# A nanobody against a bacterial CRISPR-associated protein

How does a binder grip a surface that is mostly polar and carries both kinds of charge? At this site on a bacterial CRISPR-associated protein, acidic helices lie beside several lysines and a few nonpolar side chains. Any polar group that a binder covers must give up its water, and a charge that suits one neighbor may repel the next.

Target, possibly a single domain of the protein: MYLVFSHSLTKEQEEDARKSLKIDKFIYMPDELKNIWANINPYGELPTDDIQKIKDYLYDNAKKGDFILIQGDFGAVFNLVKWCFENDFVPVYSTTKRVHQEKTLKSGQVESRKIFKHVNFRRYI

Starting nanobody: QVQLQESGGGLVQAGGSLRLSCAASGSTLDRPTWGWYRQAPGKQREFVAISGHRTADYAGSVKGRFTISRDNAKNTVYLQMNSLEPEDTAVYYCNVLHRGDEYWGQGTQVTVSA

This is the structural model for those sequences.
């Protein structure tokens, strides 16, 4: 699975990808491409020249049928997902659900919050 | 399985030029992604250049002065370094990405004197 993603996978995400998608290897982009993806210019039009560098990386390294995790700037994601369909790659994203979490602090106080837990890898369509 | 060997480093005066080479051996590479990185004493390794099949990209500090190129028949990548400055002094490392595997060279020293 190629990771077009500005963060690292959680343990739960890795475990699910191994079980449900039969992934044996997780491939992060070089830091330079990861920085491009994390810092999509918010001014002007979508920076298609920068996104093309990521497309060229995937074209060089991925094979037909490979899963590609794509999460980030909405315009960039849409552009890259469309390109993945044209090149027979399988673009996916992580779905989450909100869960209640309680934590006892060192002071003995209980902290209660809602967190997002990974549920599934869903195909873009 | 892939072994990388850098060459072409040395001492040069400011304003001068050097050409680095990196040759890959040990396995057949189909559309490798080549990279050059550098590390100055006491600093973290930093990106210099990357070359895919169709595109190249450069660190802002070297853009316009450095050029990455490759010879696929020789499994070799080059870094042409022009208008060298003392701040370019570092150990330069070659890198290859191939089908999700990452390989590094041992590095070559580049020293730019004022």
């Amino acid at each position: 699975m190629y990771l077009v993603f500005s963060h690292s996978l959680t343990k739960e995400q890795e475990e699910d990808a191994r079980k449900s998608l039969k992934i044996d290897k997780f491939i992060y982009m070089p830091d330079e491409l990861k920085n491009i993806w994390a810092n999509i210019n918010p001014y002007g039009e979508l920076p298609t020249d920068d996104i093309q560098k990521i497309k060229d990386y995937l074209y060089d390294n991925a094979k037909k049928g490979d899963f590609i995790l794509i999460q980030g700037d909405f315009g960039a994601v849409f552009n890259l997902v469309k390109w993945c369909f044209e090149n027979d790659f399988v673009p996916v994203y992580s779905t989450t659900k909100r869960v209640h979490q309680e934590k006892t602090l060192k002071s003995g106080q209980v902290e209660s919050r809602k967190i997002f837990k990974h549920v599934n890898f869903r195909r873009y369509i | 399985q892939v072994q990388l060997q850098e060459s072409g480093g040395g001492l040069v005066q400011a304003g001068g030029s050097l050409r680095l080479s990196c040759a890959a051996s040990g396995s057949t590479l189909d559309r490798p992604t080549w990279g050059w990185y550098r590390q100055a004493p006491g600093k973290q390794r930093e990106f210099v250049a990357i070359s895919g099949h169709r595109t190249a990209d450069y660190a802002g500090s070297v853009k316009g002065r450095f050029t990455i190129s490759r010879d696929n028949a020789k499994n070799t990548v080059y870094l042409q370094m022009n208008s060298l400055e003392p701040e370019d002094t570092a150990v330069y490392y070659c890198n290859v990405l191939h089908r999700g595997d990452e390989y590094w060279g041992q590095g070559t020293q580049v020293t730019v004197s004022a």

All structures and binding outcomes here are computed, and none comes from an assay. Each mutant is made from, and compared with, the best design so far, called the reference. Substitutions are always in the nanobody, and numbering is sequential along each chain, without an antibody scheme.

## The loops around the target's Y59 to K63

After H53Y+R99G, the binder is predicted to show a large loss in affinity relative to the reference. In the starting design, H53 of CDR2 makes a backbone hydrogen bond to the target's D60. R99 of CDR3 hydrogen-bonds to the target's N61 and A62 and rests against its K63. The mutant has no reliable modelled pose, and the effect of a larger ring cannot be separated from that of a missing side chain.

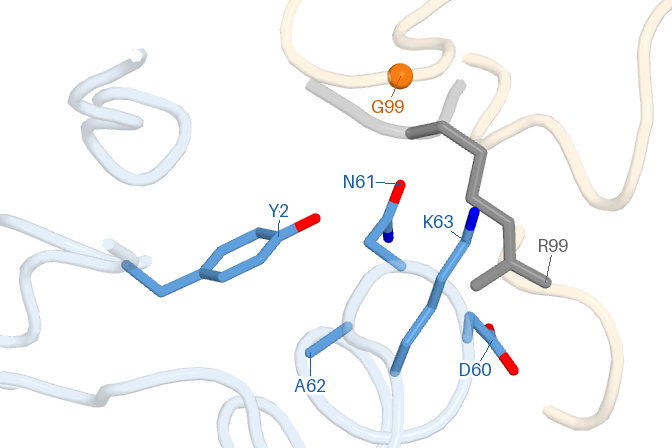
R99G beside the target's Y2 and D60 to K63, with the old side chain gray, the new one orange and target residues blue. These views use one predicted model apiece and draw its polar contacts as dashes; a bond that most other predictions lack is treated as absent in the text.

For R99F, predicted binding moves neither up nor down. Phenylalanine gives up arginine's hydrogen bonds to the target backbone, but keeps its own backbone bond to the target's N61 and lies against N61 and K63. A positive charge seems dispensable here when a ring supplies contact.

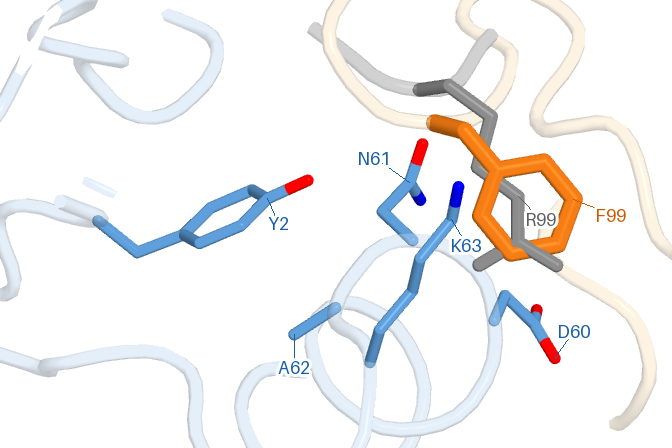
R99F with the target's Y2, D60, N61, A62 and K63.

In silico, the R31I mutant's affinity declines sharply. R31, in CDR1, lies against the target's Y59 and D60, and with isoleucine no dependable pose emerges. Arginine's long, positively tipped side chain plausibly suits a tyrosine next to an acid better than a short, branched hydrocarbon does.

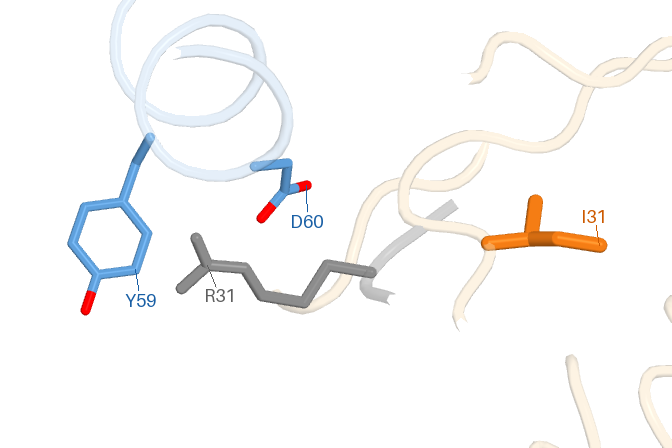
R31I, laid onto the earlier design's pose, with the target's Y59 and D60.

After L97T+R99Y, both in CDR3, the binder is expected to match the reference in affinity. L97 rests on the target's P30, whereas threonine only grazes its Y57 and N61. Y99 makes the same contacts as phenylalanine did. Elsewhere, the binder's Y37 loses its hydrogen bond to the target's E32, and the binder's D57 comes close to that same acid.

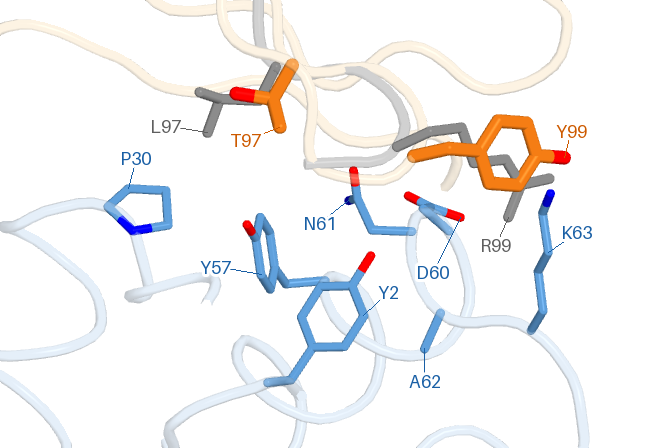
L97T+R99Y with the target's Y2, P30, Y57 and D60 to K63.

For H53Y+R99K, predicted binding heads steeply downward. No credible pose remains to show what becomes of the contacts from H53 to the target's D60, or from R99 to its N61 to K63 stretch. Keeping a positive charge at 99 is not enough in this pair, although either substitution could be responsible.

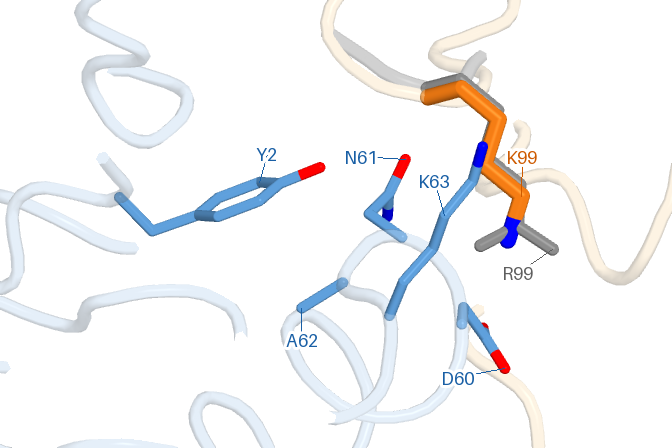
R99K with the target's Y2, D60, N61, A62 and K63.

The D30K mutant's computed affinity is on par with the reference. This CDR1 position only brushes the target's D60, whether it holds aspartate or lysine, which may be why reversing its charge matters so little. The binder's H53 adds contact with the target's Y59 and a hydrogen bond to D60, without evident benefit. The starting design remains the reference.

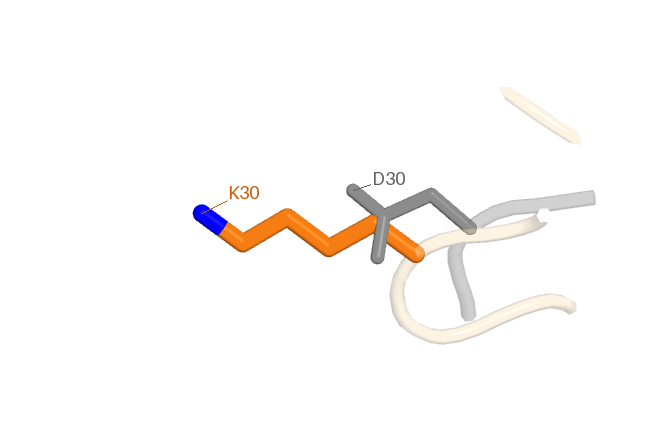
D30K, with no target residue close enough to be drawn.

## CDR2 on the acidic helix, CDR3 at the neighboring strand

After T55H+R99Q, the binder is predicted to lose much of its affinity. T55, in CDR2, sits against the target's D56 and hydrogen-bonds to it, while R99 meets the target's N61 to K63. The mutant cannot be placed with confidence. Histidine may be too large for threonine's spot, but the glutamine could also be at fault.

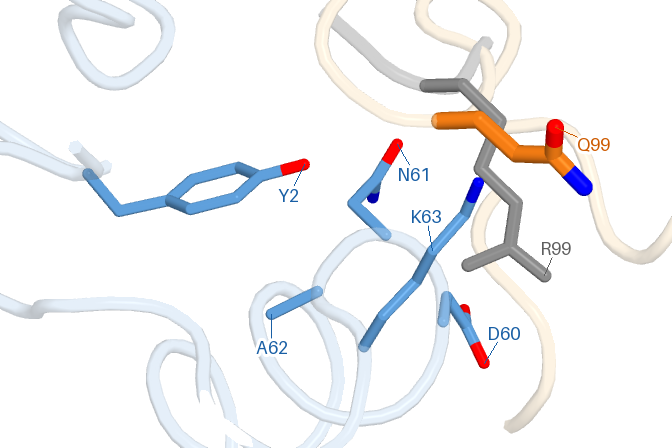
R99Q with the target's Y2, D60, N61, A62 and K63.

For R31Q+T55M, the computed direction is far downward. Glutamine removes the positive charge beside the target's Y59 and D60, and methionine removes the hydroxyl beside its D56. Both changes could weaken the hold on the acidic helix, but no trustworthy pose results, and neither is tested alone.

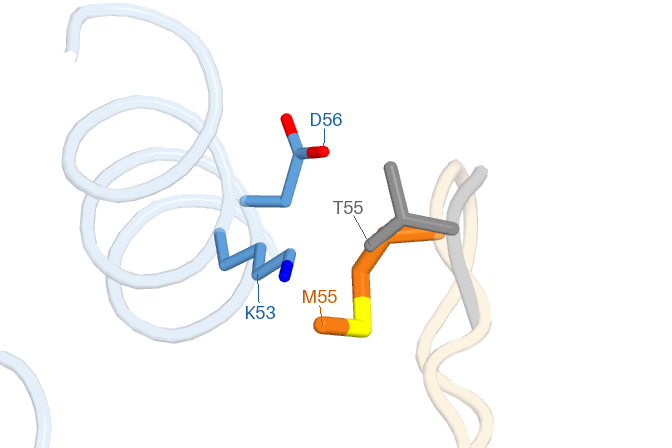
T55M with the target's K53 and D56.

In silico, the G100W mutant's affinity falls far below the reference. G100, in CDR3, makes a backbone hydrogen bond to K25 on a target strand, and the mutant finds no convincing pose. Glycine permits close approach and unusual backbone angles, and tryptophan may prevent either.

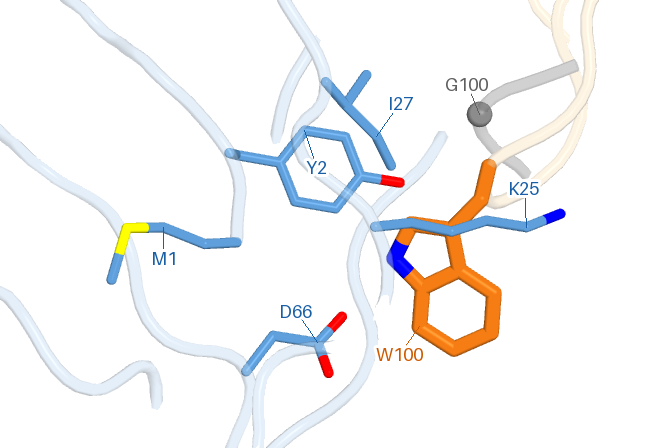
G100W with the target's M1, Y2, K25, I27 and D66.

After R31K+D57Y, the binder is expected to show a large loss in affinity. Lysine keeps the charge beside the target's Y59 and D60 but lacks arginine's flat guanidinium group. Tyrosine replaces a CDR2 aspartate that forms a salt bridge with the target's K53. With the pose unresolved, the loss cannot be assigned to either position.

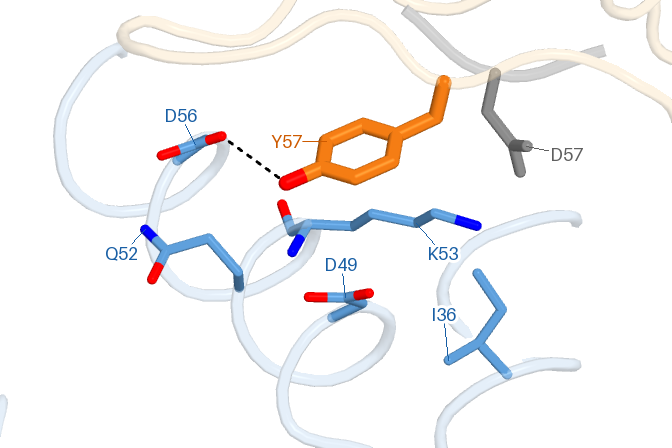
D57Y with the target's I36, D49, Q52, K53 and D56.

For D57T, predicted binding moves upward. The salt bridge to the target's K53 disappears, and threonine only skims the target's L33, I36 and K53. Meanwhile the binder's H53 gains contact with the target's Y59, and its T55 gains a backbone hydrogen bond to D56. A small neutral residue may be easier than an aspartate to seat near nonpolar groups on a largely acidic face, so a salt bridge need not be a net benefit. D57T enters the reference.

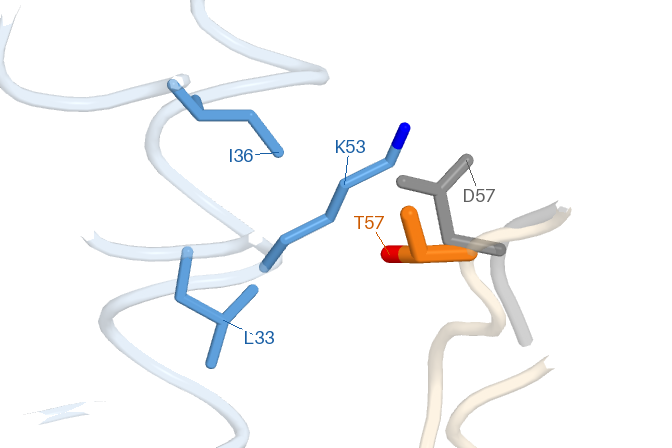
D57T with the target's L33, I36 and K53.

## The contact with the target's P30

The I50Y mutant's modelled affinity drops far below the new reference. I50, in CDR2, presses on the target's P30, pairing two nonpolar surfaces. Tyrosine gives no reliable pose, perhaps because its long, rigid side chain does not fit the space.

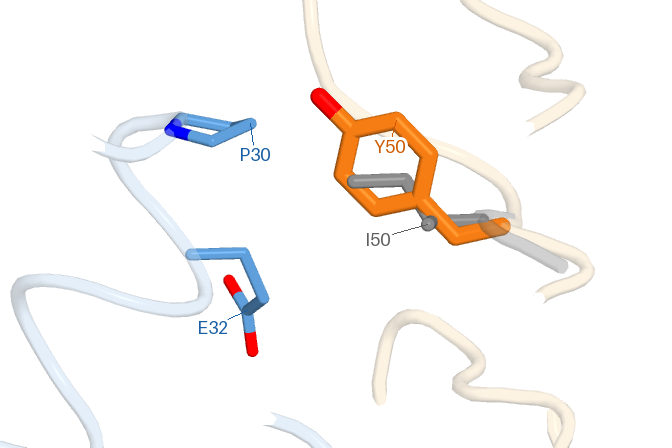
I50Y with the target's P30 and E32.

After I50A, the binder is predicted to show a large loss in affinity, again without a dependable pose. Alanine is probably too short to reach the target's P30 as isoleucine does. Losses with both a larger and a smaller residue suggest that this contact depends on a close match in size.

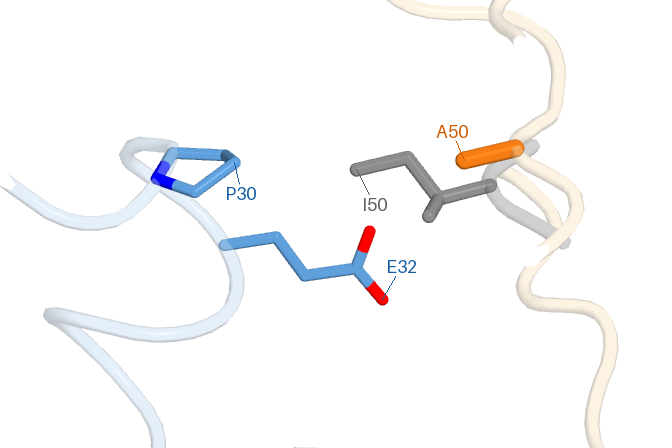
I50A with the target's P30 and E32.

## CDR2 and its neighbors along the target's D56 to D60

For H53Y alone, predicted binding is essentially unchanged. In the current reference, histidine lies against the target's D56, Y59 and D60 and hydrogen-bonds to both acids. Tyrosine retains only the backbone bond to D60, so the other contacts seem to add little. This points toward R99G and R99K as the causes of the earlier paired losses, though those mutants lacked D57T.

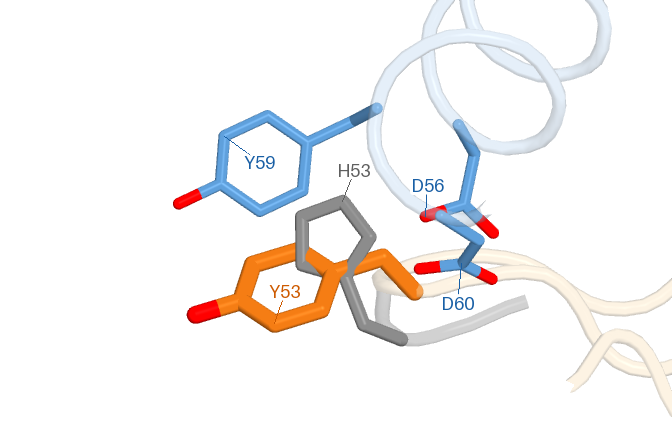
H53Y with the target's D56, Y59 and D60.

In silico, the R54S+H98K mutant's affinity improves over the reference. At CDR2 position 54, arginine bonds to the target's D56 only through its backbone, and serine adds a side-chain hydrogen bond. In CDR3, H98 scarcely reaches the target's N61, whereas lysine hydrogen-bonds to the backbone of its D60. The binder's R99 also gains a backbone bond to the target's N61. Either new donor could explain the gain, and both substitutions are carried forward.

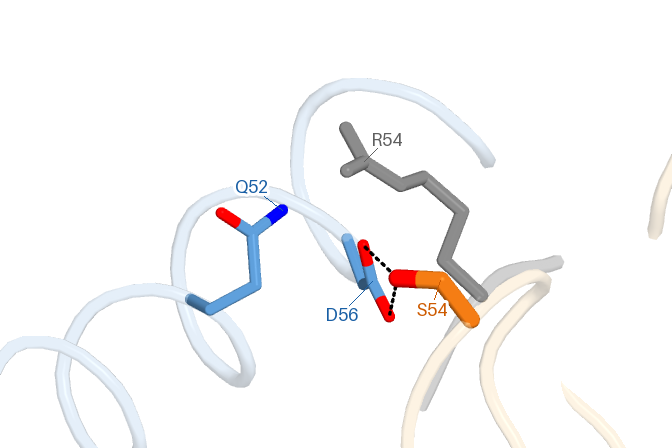
R54S with the target's Q52 and D56.

After R31W+L97A, the binder is expected to fall far short of the reference in affinity. Tryptophan makes no lasting target contact, where arginine lay against the target's Y59 and D60. Alanine lacks leucine's contact with the target's P30 and only grazes N61. The binder's P32 settles against the target's D60 and N61, while its H53 and T55 lose contacts along the helix. Given the result for R31I, position 31 is the likelier cause, but this pair cannot establish that.

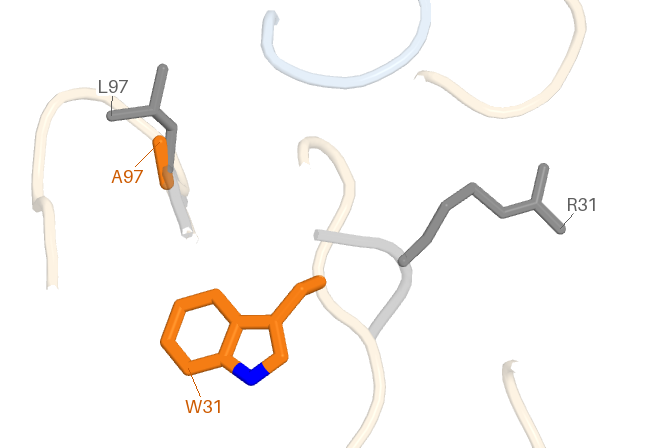
R31W+L97A, with the old binder laid onto the new pose and no target residue close enough to be drawn.

For H53Y in the reference that now carries S54 and K98, predicted binding holds level. Tyrosine keeps the contacts with the target's D56 and Y59 and the backbone bond to D60, but loses histidine's side-chain hydrogen bonds to the two acids. Those bonds again appear dispensable, and histidine stays.

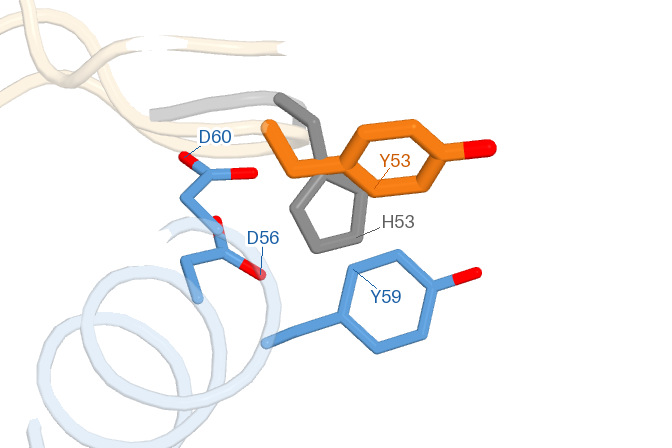
H53Y beside the target's D56, Y59 and D60.

The P32V mutant's computed affinity rises above the reference. Proline and valine at this CDR1 position both make only glancing contact with the target's D60. The binder's H53 loses its side-chain bond and close contact with D60, and its K98 loses the bond to that residue's backbone, so the contacts do not explain the gain. Removing proline's constraint might let the loop sit more comfortably. P32V joins the reference.

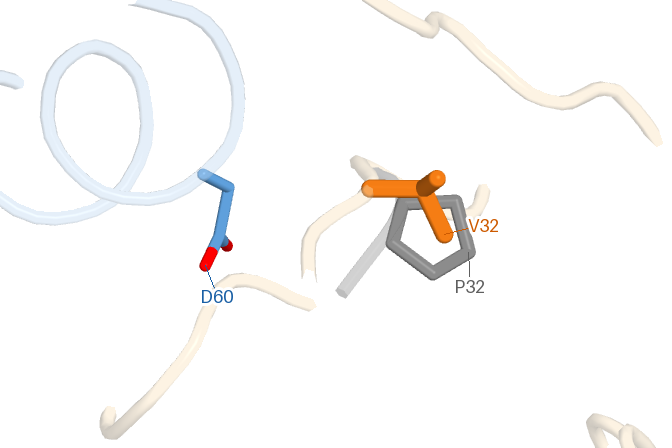
P32V with the target's D60.

After H53Y on this V32 background, the binder is predicted to show parity with the reference. Both rings lie against the target's D56 and Y59, with the same backbone bond to D60, so they appear interchangeable. The binder's R31 gains a hydrogen bond to the target's Y59 without shifting the outcome, and the substitution is not kept.

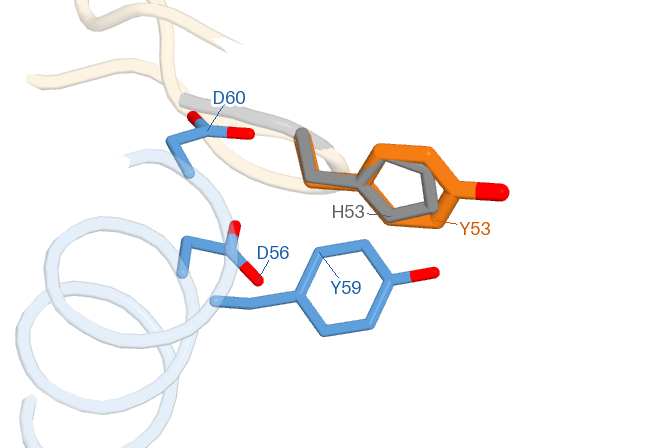
H53Y alongside the target's D56, Y59 and D60.

## The whole interface

The best design carries P32V+R54S+D57T+H98K. It is predicted to bind far better than the starting nanobody, and its interface is modelled with confidence.

Final nanobody: QVQLQESGGGLVQAGGSLRLSCAASGSTLDRVTWGWYRQAPGKQREFVAISGHSTATYAGSVKGRFTISRDNAKNTVYLQMNSLEPEDTAVYYCNVLKRGDEYWGQGTQVTVSA

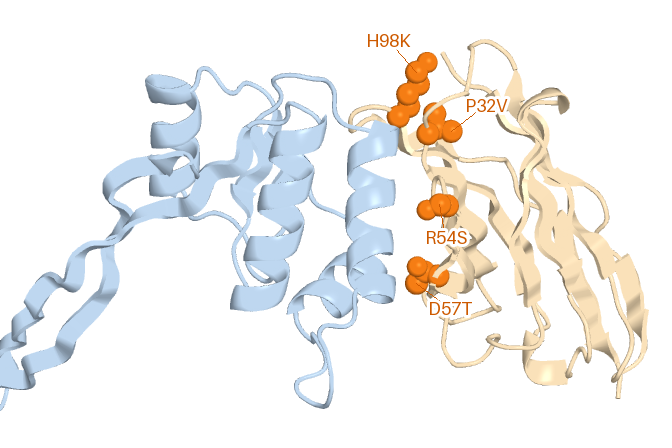
The final complex, with the target pale blue, the binder pale orange and side chains that differ from the start as orange spheres.

Along the target's acidic helix, the predictions favor arginine at binder position 31, which lies against Y59 and D60 and bonds to the backbone of Y59 and A62. Every mutant that replaces it fares much worse, though only R31I isolates the effect. Position 53 accepts histidine or tyrosine. Small hydroxyl residues at 54 and 55 bond to the target's D56, although evidence for each comes only from paired substitutions. The binder's T33 bonds to the target's N61, and its framework R70 forms a salt bridge with D60.

Around the target's P30, the predictions favor isoleucine at binder position 50, supported by the more tolerant L97, while the binder's F47 rests on the target's E32. In CDR3, position 99 takes arginine or an aromatic ring against the target's N61 and K63, and the retained arginine also pairs with its D66. Glycine at 100 and aspartate at 101 suit the approach to the target's K25, with which D101 forms a salt bridge.

At the margins, the predictions favor threonine over aspartate at 57, valine over proline at 32, and lysine at 98 when introduced with S54. They argue against replacing R31, making residue 50 much larger or smaller, and adding bulk at 100. More tentatively, they also disfavor larger residues at 55 and glycine, lysine or glutamine at 99.